# Minibinder mutations against a Myxococcota cyclic nucleotide-binding protein

The target was a cyclic nucleotide-binding domain-containing protein from Myxococcota.

Target sequence: MENLERVVKAHPFAADLPQEHLSVLACCARNVRRPTGEFLFKEGNEAGRFYLIRKGRVALEVHVPGRGAIQVESVGAGGVLGFSWLFPEHRWTLDARAMESVVALEFDATCLLPKMDQDPALGYALIKPLTRELYKRLSRVRLSRLDVYGDGKAGAP

Starting binder: MSPEQRRLRRIVKKPGLLAVIEAAVFVLEHPFLTDFSALDEVDESGLDDEDREFLRHIREVAR

Backbone model:
């Protein structure tokens, strides 16, 4: 079994975290694998987890009536998957499906959220890298929206 | 009011940075929603420059 603290530290999300925060984060983690085509999470299910992608790539998909599943984004190695766990309504609004064999660190939000509430330094330390990831992801969504709405092509998802 | 708009109105009432982070997640998770005007209601008074820039970025993406 791998040393989870070392694995967590190796991921860019956690690279700058102090050892004390890494230890706490690792206590809420496990290493998981998903074969090509399998889901990490599905729309409507409880959003009680998030993932640090170690290997592979995950497609984020939305169901559009009349069109089926549309890929709106993908997340590769070094990326963070899942942000709804931070908030009270804890249900996924997208499907997350492995595009290839995926290895990831899976974090249990019910483990982590109380620790963040009790230790503001931990909460702050985790929120900064989450904010950076959200900023990057928003930039990619902006480009996708421009392609759908701004270029005049019919039928673009 | 739709459930999505009701949630967005709850988000923008939260204190400072919490509102900004949840708004970012909301925009990412609703790729086909078109009305994000409630984001203008987020209180910026407690945000530092970096967090205000993040909010500006969210609003730009949501246009």

All structures and effects on binding described here were predicted by computer, not measured in a laboratory.

## I21->V and E50->L

In the starting binder, I21 in helix 2 rested against target I127, and E50 in helix 4 formed a salt bridge with target K128. The candidate came out behind in the prediction. V21 only grazed target F87, T131 and L134, and L50 made no lasting contact. A shorter hydrophobic side chain and a lost charge pair could each have contributed.

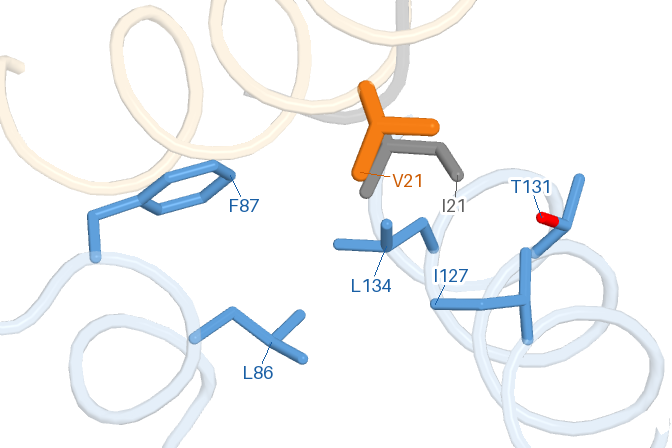
Binder I21->V near target F87, I127, T131 and L134, with the old side chain gray, the new one orange and target residues blue. The close-ups each come from a single predicted structure, whose polar contacts are dashed; some don't hold up in repeat predictions, and the text doesn't count them.

## L28->I, L33->M and T34->V

Binder L28 in helix 2 lay against target F83, R137, L138 and V141. In the following loop, L33 brushed target R145, while T34 had no regular partner. Predicted affinity was essentially unchanged, and the starting design remained the current lead. I28 traded target F83 for L134, M33 made a backbone hydrogen bond to target R145, and V34 stayed free. The binder's E50 salt bridge disappeared, so small gains and losses may have cancelled.

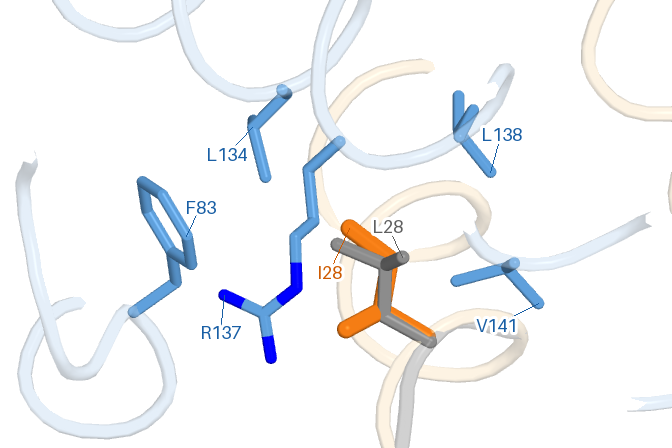
Binder L28->I among target F83, L134, R137, L138 and V141.

## L18->M, L28->I and T34->V

This candidate combined the same mutations at 28 and 34 with one at binder L18, which skimmed target F87 from helix 2. The calculation favored it, and it became the current lead. M18 had no persistent contact, I28 met target L134, R137 and L138, and V34 reached target A154. Binder F32 also gained contacts with target S144, R145 and Y149. A better-seated loop may explain the gain, though M18's contacts did not show why this combination differed from the previous one.

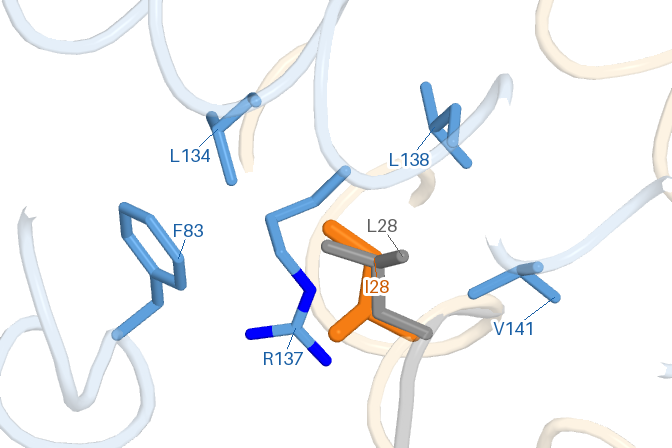
Binder L28->I and the surrounding target residues F83, L134, R137, L138 and V141.

## A23->L and H57->F

Binder A23 in helix 2 was out of contact with the target. H57 in helix 4 lay against target Y135 and L138, hydrogen bonding to S139 and the Y135 backbone. Predicted affinity was higher, and both mutations entered the current lead. F57 covered the same target residues without hydrogen bonds, while L23 remained unengaged. A nonpolar ring probably suited this largely hydrophobic patch, although leucine's indirect contribution could not be separated out.

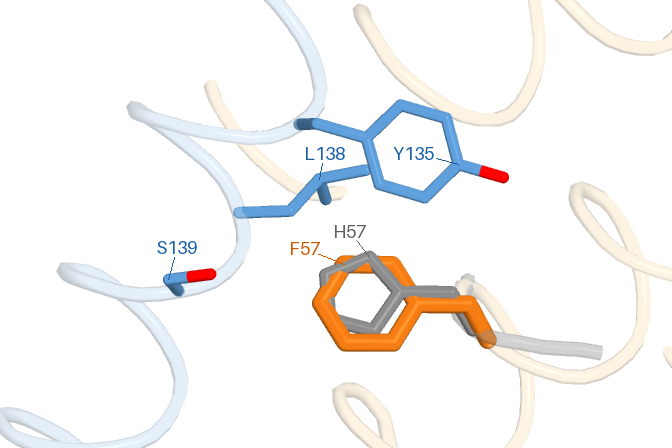
Binder H57->F beside target Y135, L138 and S139.

## R7->H and L33->M

Binder R7 in helix 1 had no consistent target partner, and L33 now made a backbone hydrogen bond to target R145. This candidate came out ahead in the prediction and took over as the current lead. H7 leaned against target H90 and hydrogen bonded to it, and binder E22 and E29 gained contacts with H90 too. M33 simply kept the backbone bond. The new polar cluster was the likelier cause, though neither mutation was tested alone.

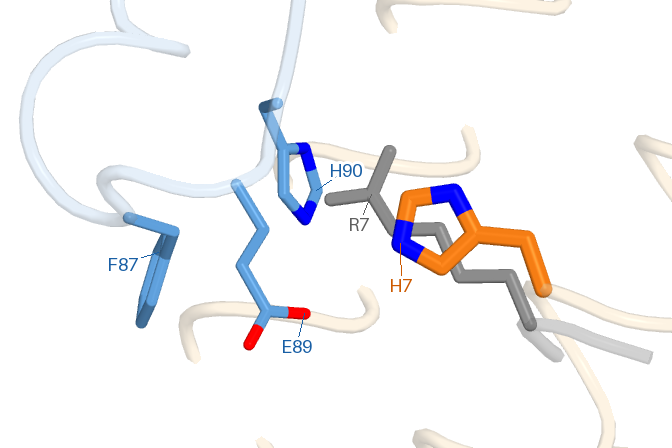
Binder R7->H near target F87, E89 and H90.

## F32->H and A62->Q

Binder loop residue F32 nestled among target V72, S144, R145, V148 and Y149, with a backbone hydrogen bond to Y149. A62, ending helix 4, made a backbone hydrogen bond to target R145. The candidate was expected to be a much weaker binder. H32 touched only target V62, and Q62 merely grazed target V141 and R145. The smaller, more polar ring probably failed to anchor the loop, and the lost bond at binder position 62 may have added to the cost.

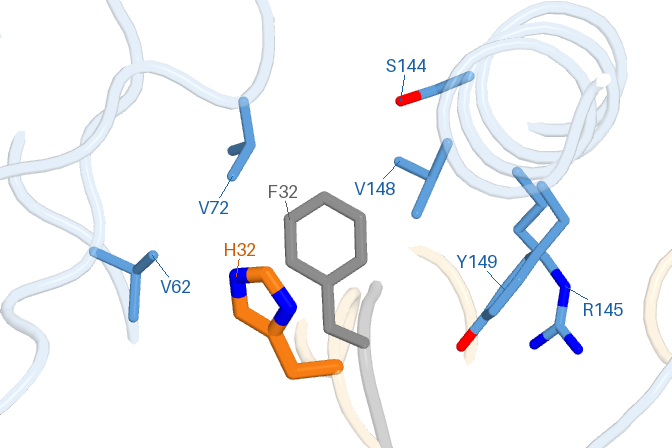
Binder F32->H with target V62, V72, S144, R145, V148 and Y149.

## V25->Y and I28->W

Within helix 2, binder V25 contacted target F83 and F87, and I28 contacted target R137 and L138. The calculation strongly disfavored the pair. The binder could not be placed reliably, so no new contacts could be assigned. Two large aromatic side chains plausibly overcrowded a closely fitting helix face.

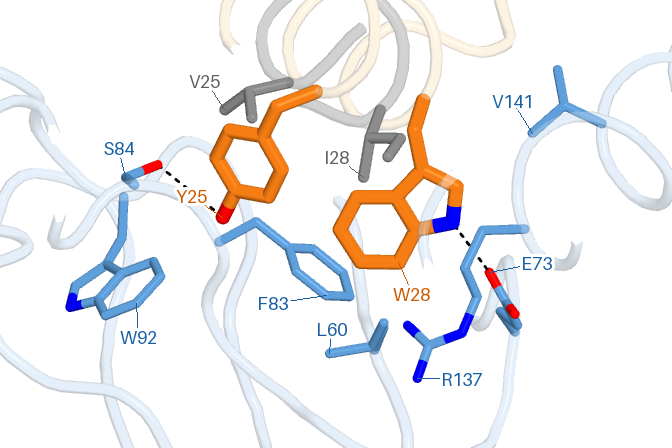
Binder I28->W and V25->Y near target F83, S84, W92, R137 and V141.

## E22->R and H30->N

Binder E22 in helix 2 touched target F87 and H90 and hydrogen bonded to H90. Loop residue H30 made only glancing contact with target T93. Predicted affinity was far lower. R22 kept target F87 but lost H90, while N30 behaved much like the histidine. Replacing an acid with a long, positive side chain probably disturbed the polar cluster.

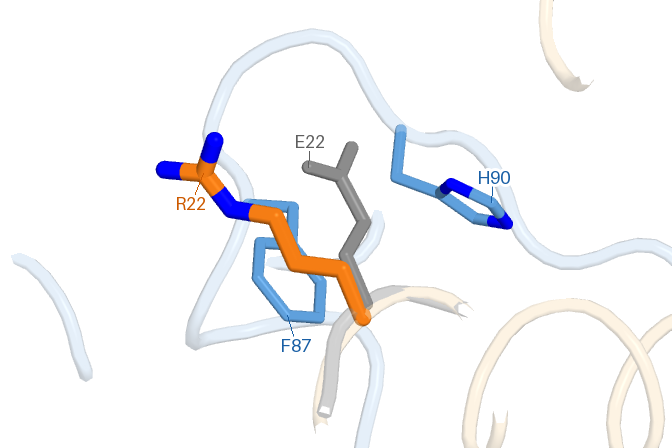
Binder E22->R beside target F87 and H90.

## E29->T, P31->Y and F36->W

Binder E29 in helix 2 hydrogen bonded to target S84 and H90, and through a backbone bond to T93. In the loop, P31 touched target V141 and made a backbone hydrogen bond to target R145, which F36 also lay against. The candidate came out far behind in the prediction, with no trustworthy binding geometry. Threonine may have been too short to reach glutamate's partners, and the bulkier rings may have distorted the loop.

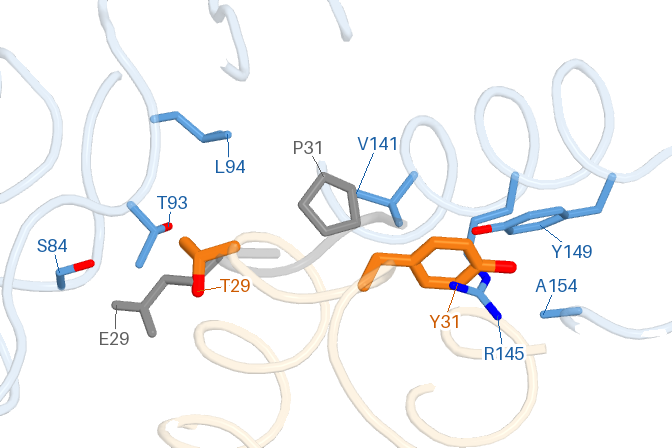
Binder E29->T and P31->Y, overlaid on the current lead's pose, near target S84, T93, L94, V141 and R145.

## F57->K and R63->E

Binder F57 covered target Y135, L138 and S139, and terminal R63 made a backbone hydrogen bond to target R145. A much weaker binder was predicted. K57 kept those neighbors and added a hydrogen bond to target S139, while E63 only brushed target R145. As with the earlier histidine, bonding to S139 seemed a poor substitute for a nonpolar ring, though the terminal mutation may share the responsibility.

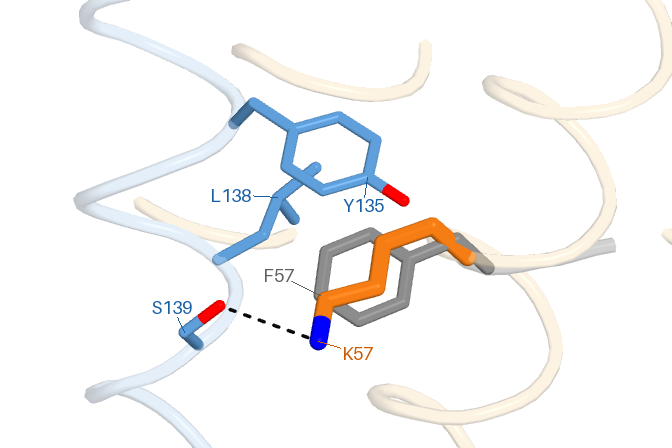
Binder F57->K against target Y135, L138 and S139.

## H30->L, M33->E and F54->T

Binder H30 skimmed target T93, and M33 held its backbone bond to target R145. F54 in helix 4 spanned target T131, L134, Y135 and L138. This combination was heavily disfavored by the calculation, and its placement was uncertain. Threonine probably could not fill the hydrophobic space left by phenylalanine, but the loop mutations could also have mattered.

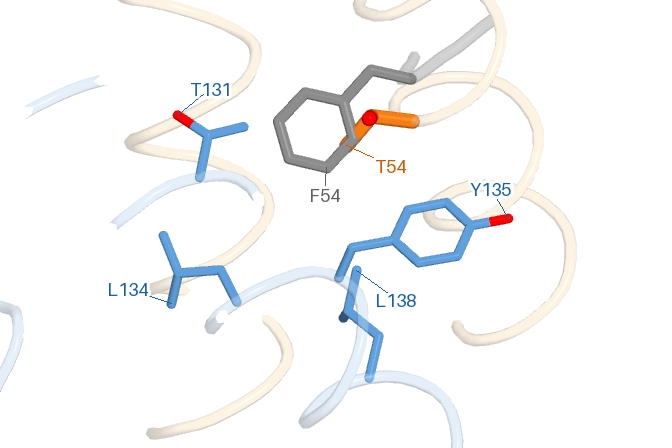
Binder F54->T with target T131, L134, Y135 and L138.

## F36->M and F54->V

Binder F36 rested on target R145, and F54 on the target helix from T131 to L138. Predicted affinity fell sharply. Neither M36 nor V54 stayed in contact with the target, and binder E29 lost target H90. Both replacements were hydrophobic, which suggested that size and ring shape mattered at one or both positions.

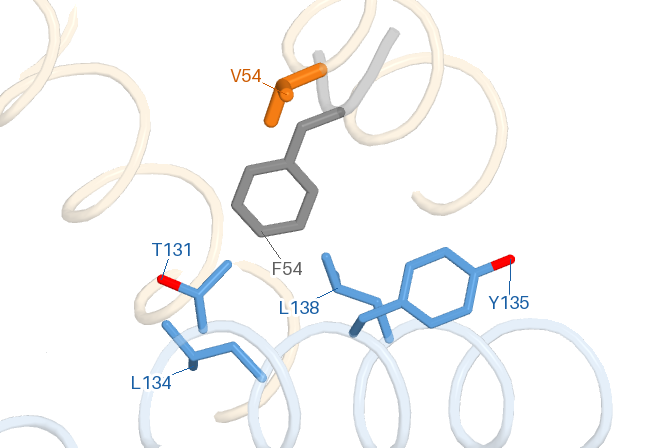
Binder F54->V facing target T131, L134, Y135 and L138.

## E29->P and F36->K

Binder E29 linked target S84, H90 and T93, while F36 lay along target R145. The candidate finished well behind the current lead in the prediction, and no dependable complex emerged. Proline removed the carboxylate and may have distorted the end of helix 2. Lysine would also have put a positive charge near the target's arginine.

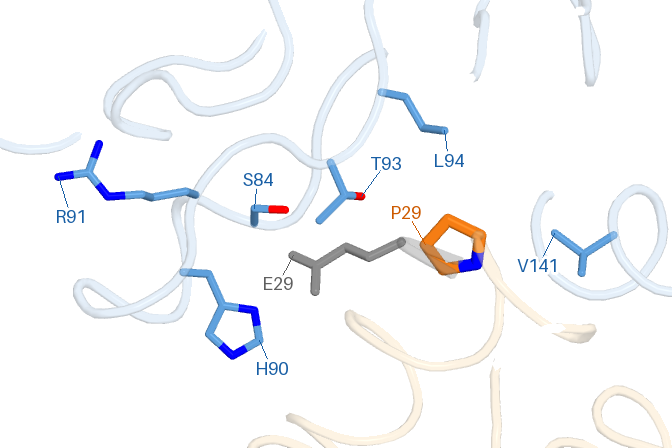
Binder E29->P, overlaid on the current lead's pose, near target S84, H90 and T93.

## I11->V and E22->Q

Binder I11 in helix 1 lightly touched target H90, while E22 hydrogen bonded to H90 and contacted target F87. The resulting design was expected to bind far more weakly. V11 lost contact, and Q22 kept target F87 but bonded to the target's L86 backbone instead. Binder H7 also shifted from H90 to F87. Glutamine is close to glutamate in size, so the charge may have helped organize this cluster, although the shorter V11 was another possible cause.

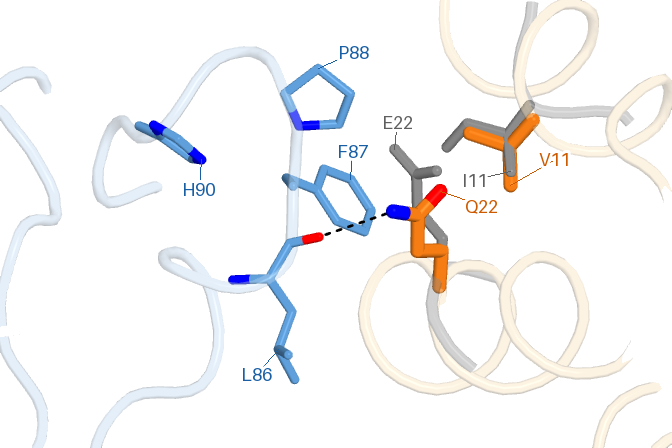
Binder E22->Q and I11->V near target L86, F87, P88 and H90.

## E22->N and V34->Y

Binder E22 engaged target F87 and H90, and V34 now only grazed target R145 and Y149. The calculation put this candidate far behind. Y34 settled against target Y149, but N22 retained only target F87, and binder E29 also lost H90. The shorter, neutral side chain probably weakened the cluster, consistent with the other replacements of E22.

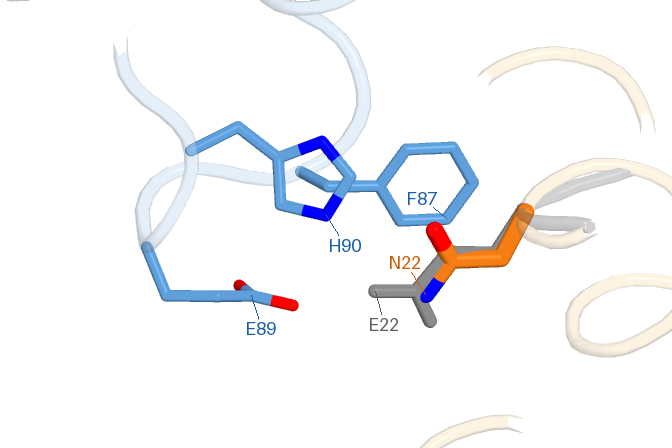
Binder E22->N near target F87, E89 and H90.

## F36->Q and F54->V

Binder F36 contacted target R145, and F54 contacted target T131, L134, Y135 and L138. Predicted affinity was again much lower. Unlike the candidate pairing M36 with V54, this one gave no reliable binding position. A polar residue at 36 may have further loosened an interface already lacking both rings.

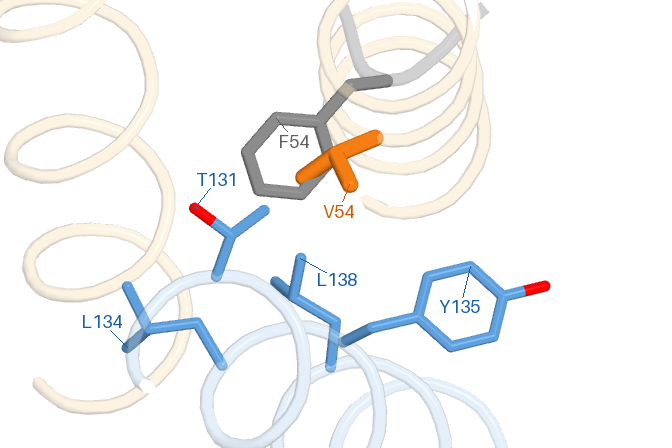
Binder F54->V alongside target T131, L134, Y135 and L138.

## The final design

The best design overall carried R7->H, L18->M, A23->L, L28->I, L33->M, T34->V and H57->F. It was predicted to bind far more strongly than the start, with a confidently modelled interface.

Final binder: MSPEQRHLRRIVKKPGLMAVIELAVFVIEHPFMVDFSALDEVDESGLDDEDREFLRFIREVAR

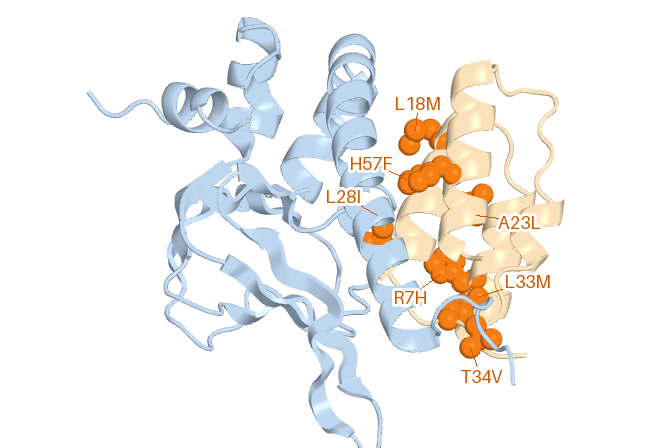
The final complex, with the target pale blue, the binder pale orange and side chains differing from the start shown as orange spheres.

## What the predictions favored

Because mutations came in groups, preferences at single positions remained inferences. The predictions favored a hydrophobic core, with binder F54 and F57 covering the target helix from T131 to S139 and V61 continuing along L138, V141 and R142. Binder helix 2 supplied moderately sized aliphatic side chains: I21 against target F87 and I127, V25 against F83 and F87, and I28 against R137 and L138.

Around target H90, the favored arrangement was polar, with histidine at binder position 7 and glutamates at 22 and 29, the latter also bonding to target S84. In the binder's loop, phenylalanines at 32 and 36 lay against the target's R145 region. Backbone hydrogen bonds from the loop and C terminus held R145, and binder E60 paired with target R142.

The calculations argued against smaller or more polar replacements for the binder's phenylalanines at 32, 36, 54 and 57, bulky aromatics at 25 and 28 together, and loss of either glutamate beside target H90.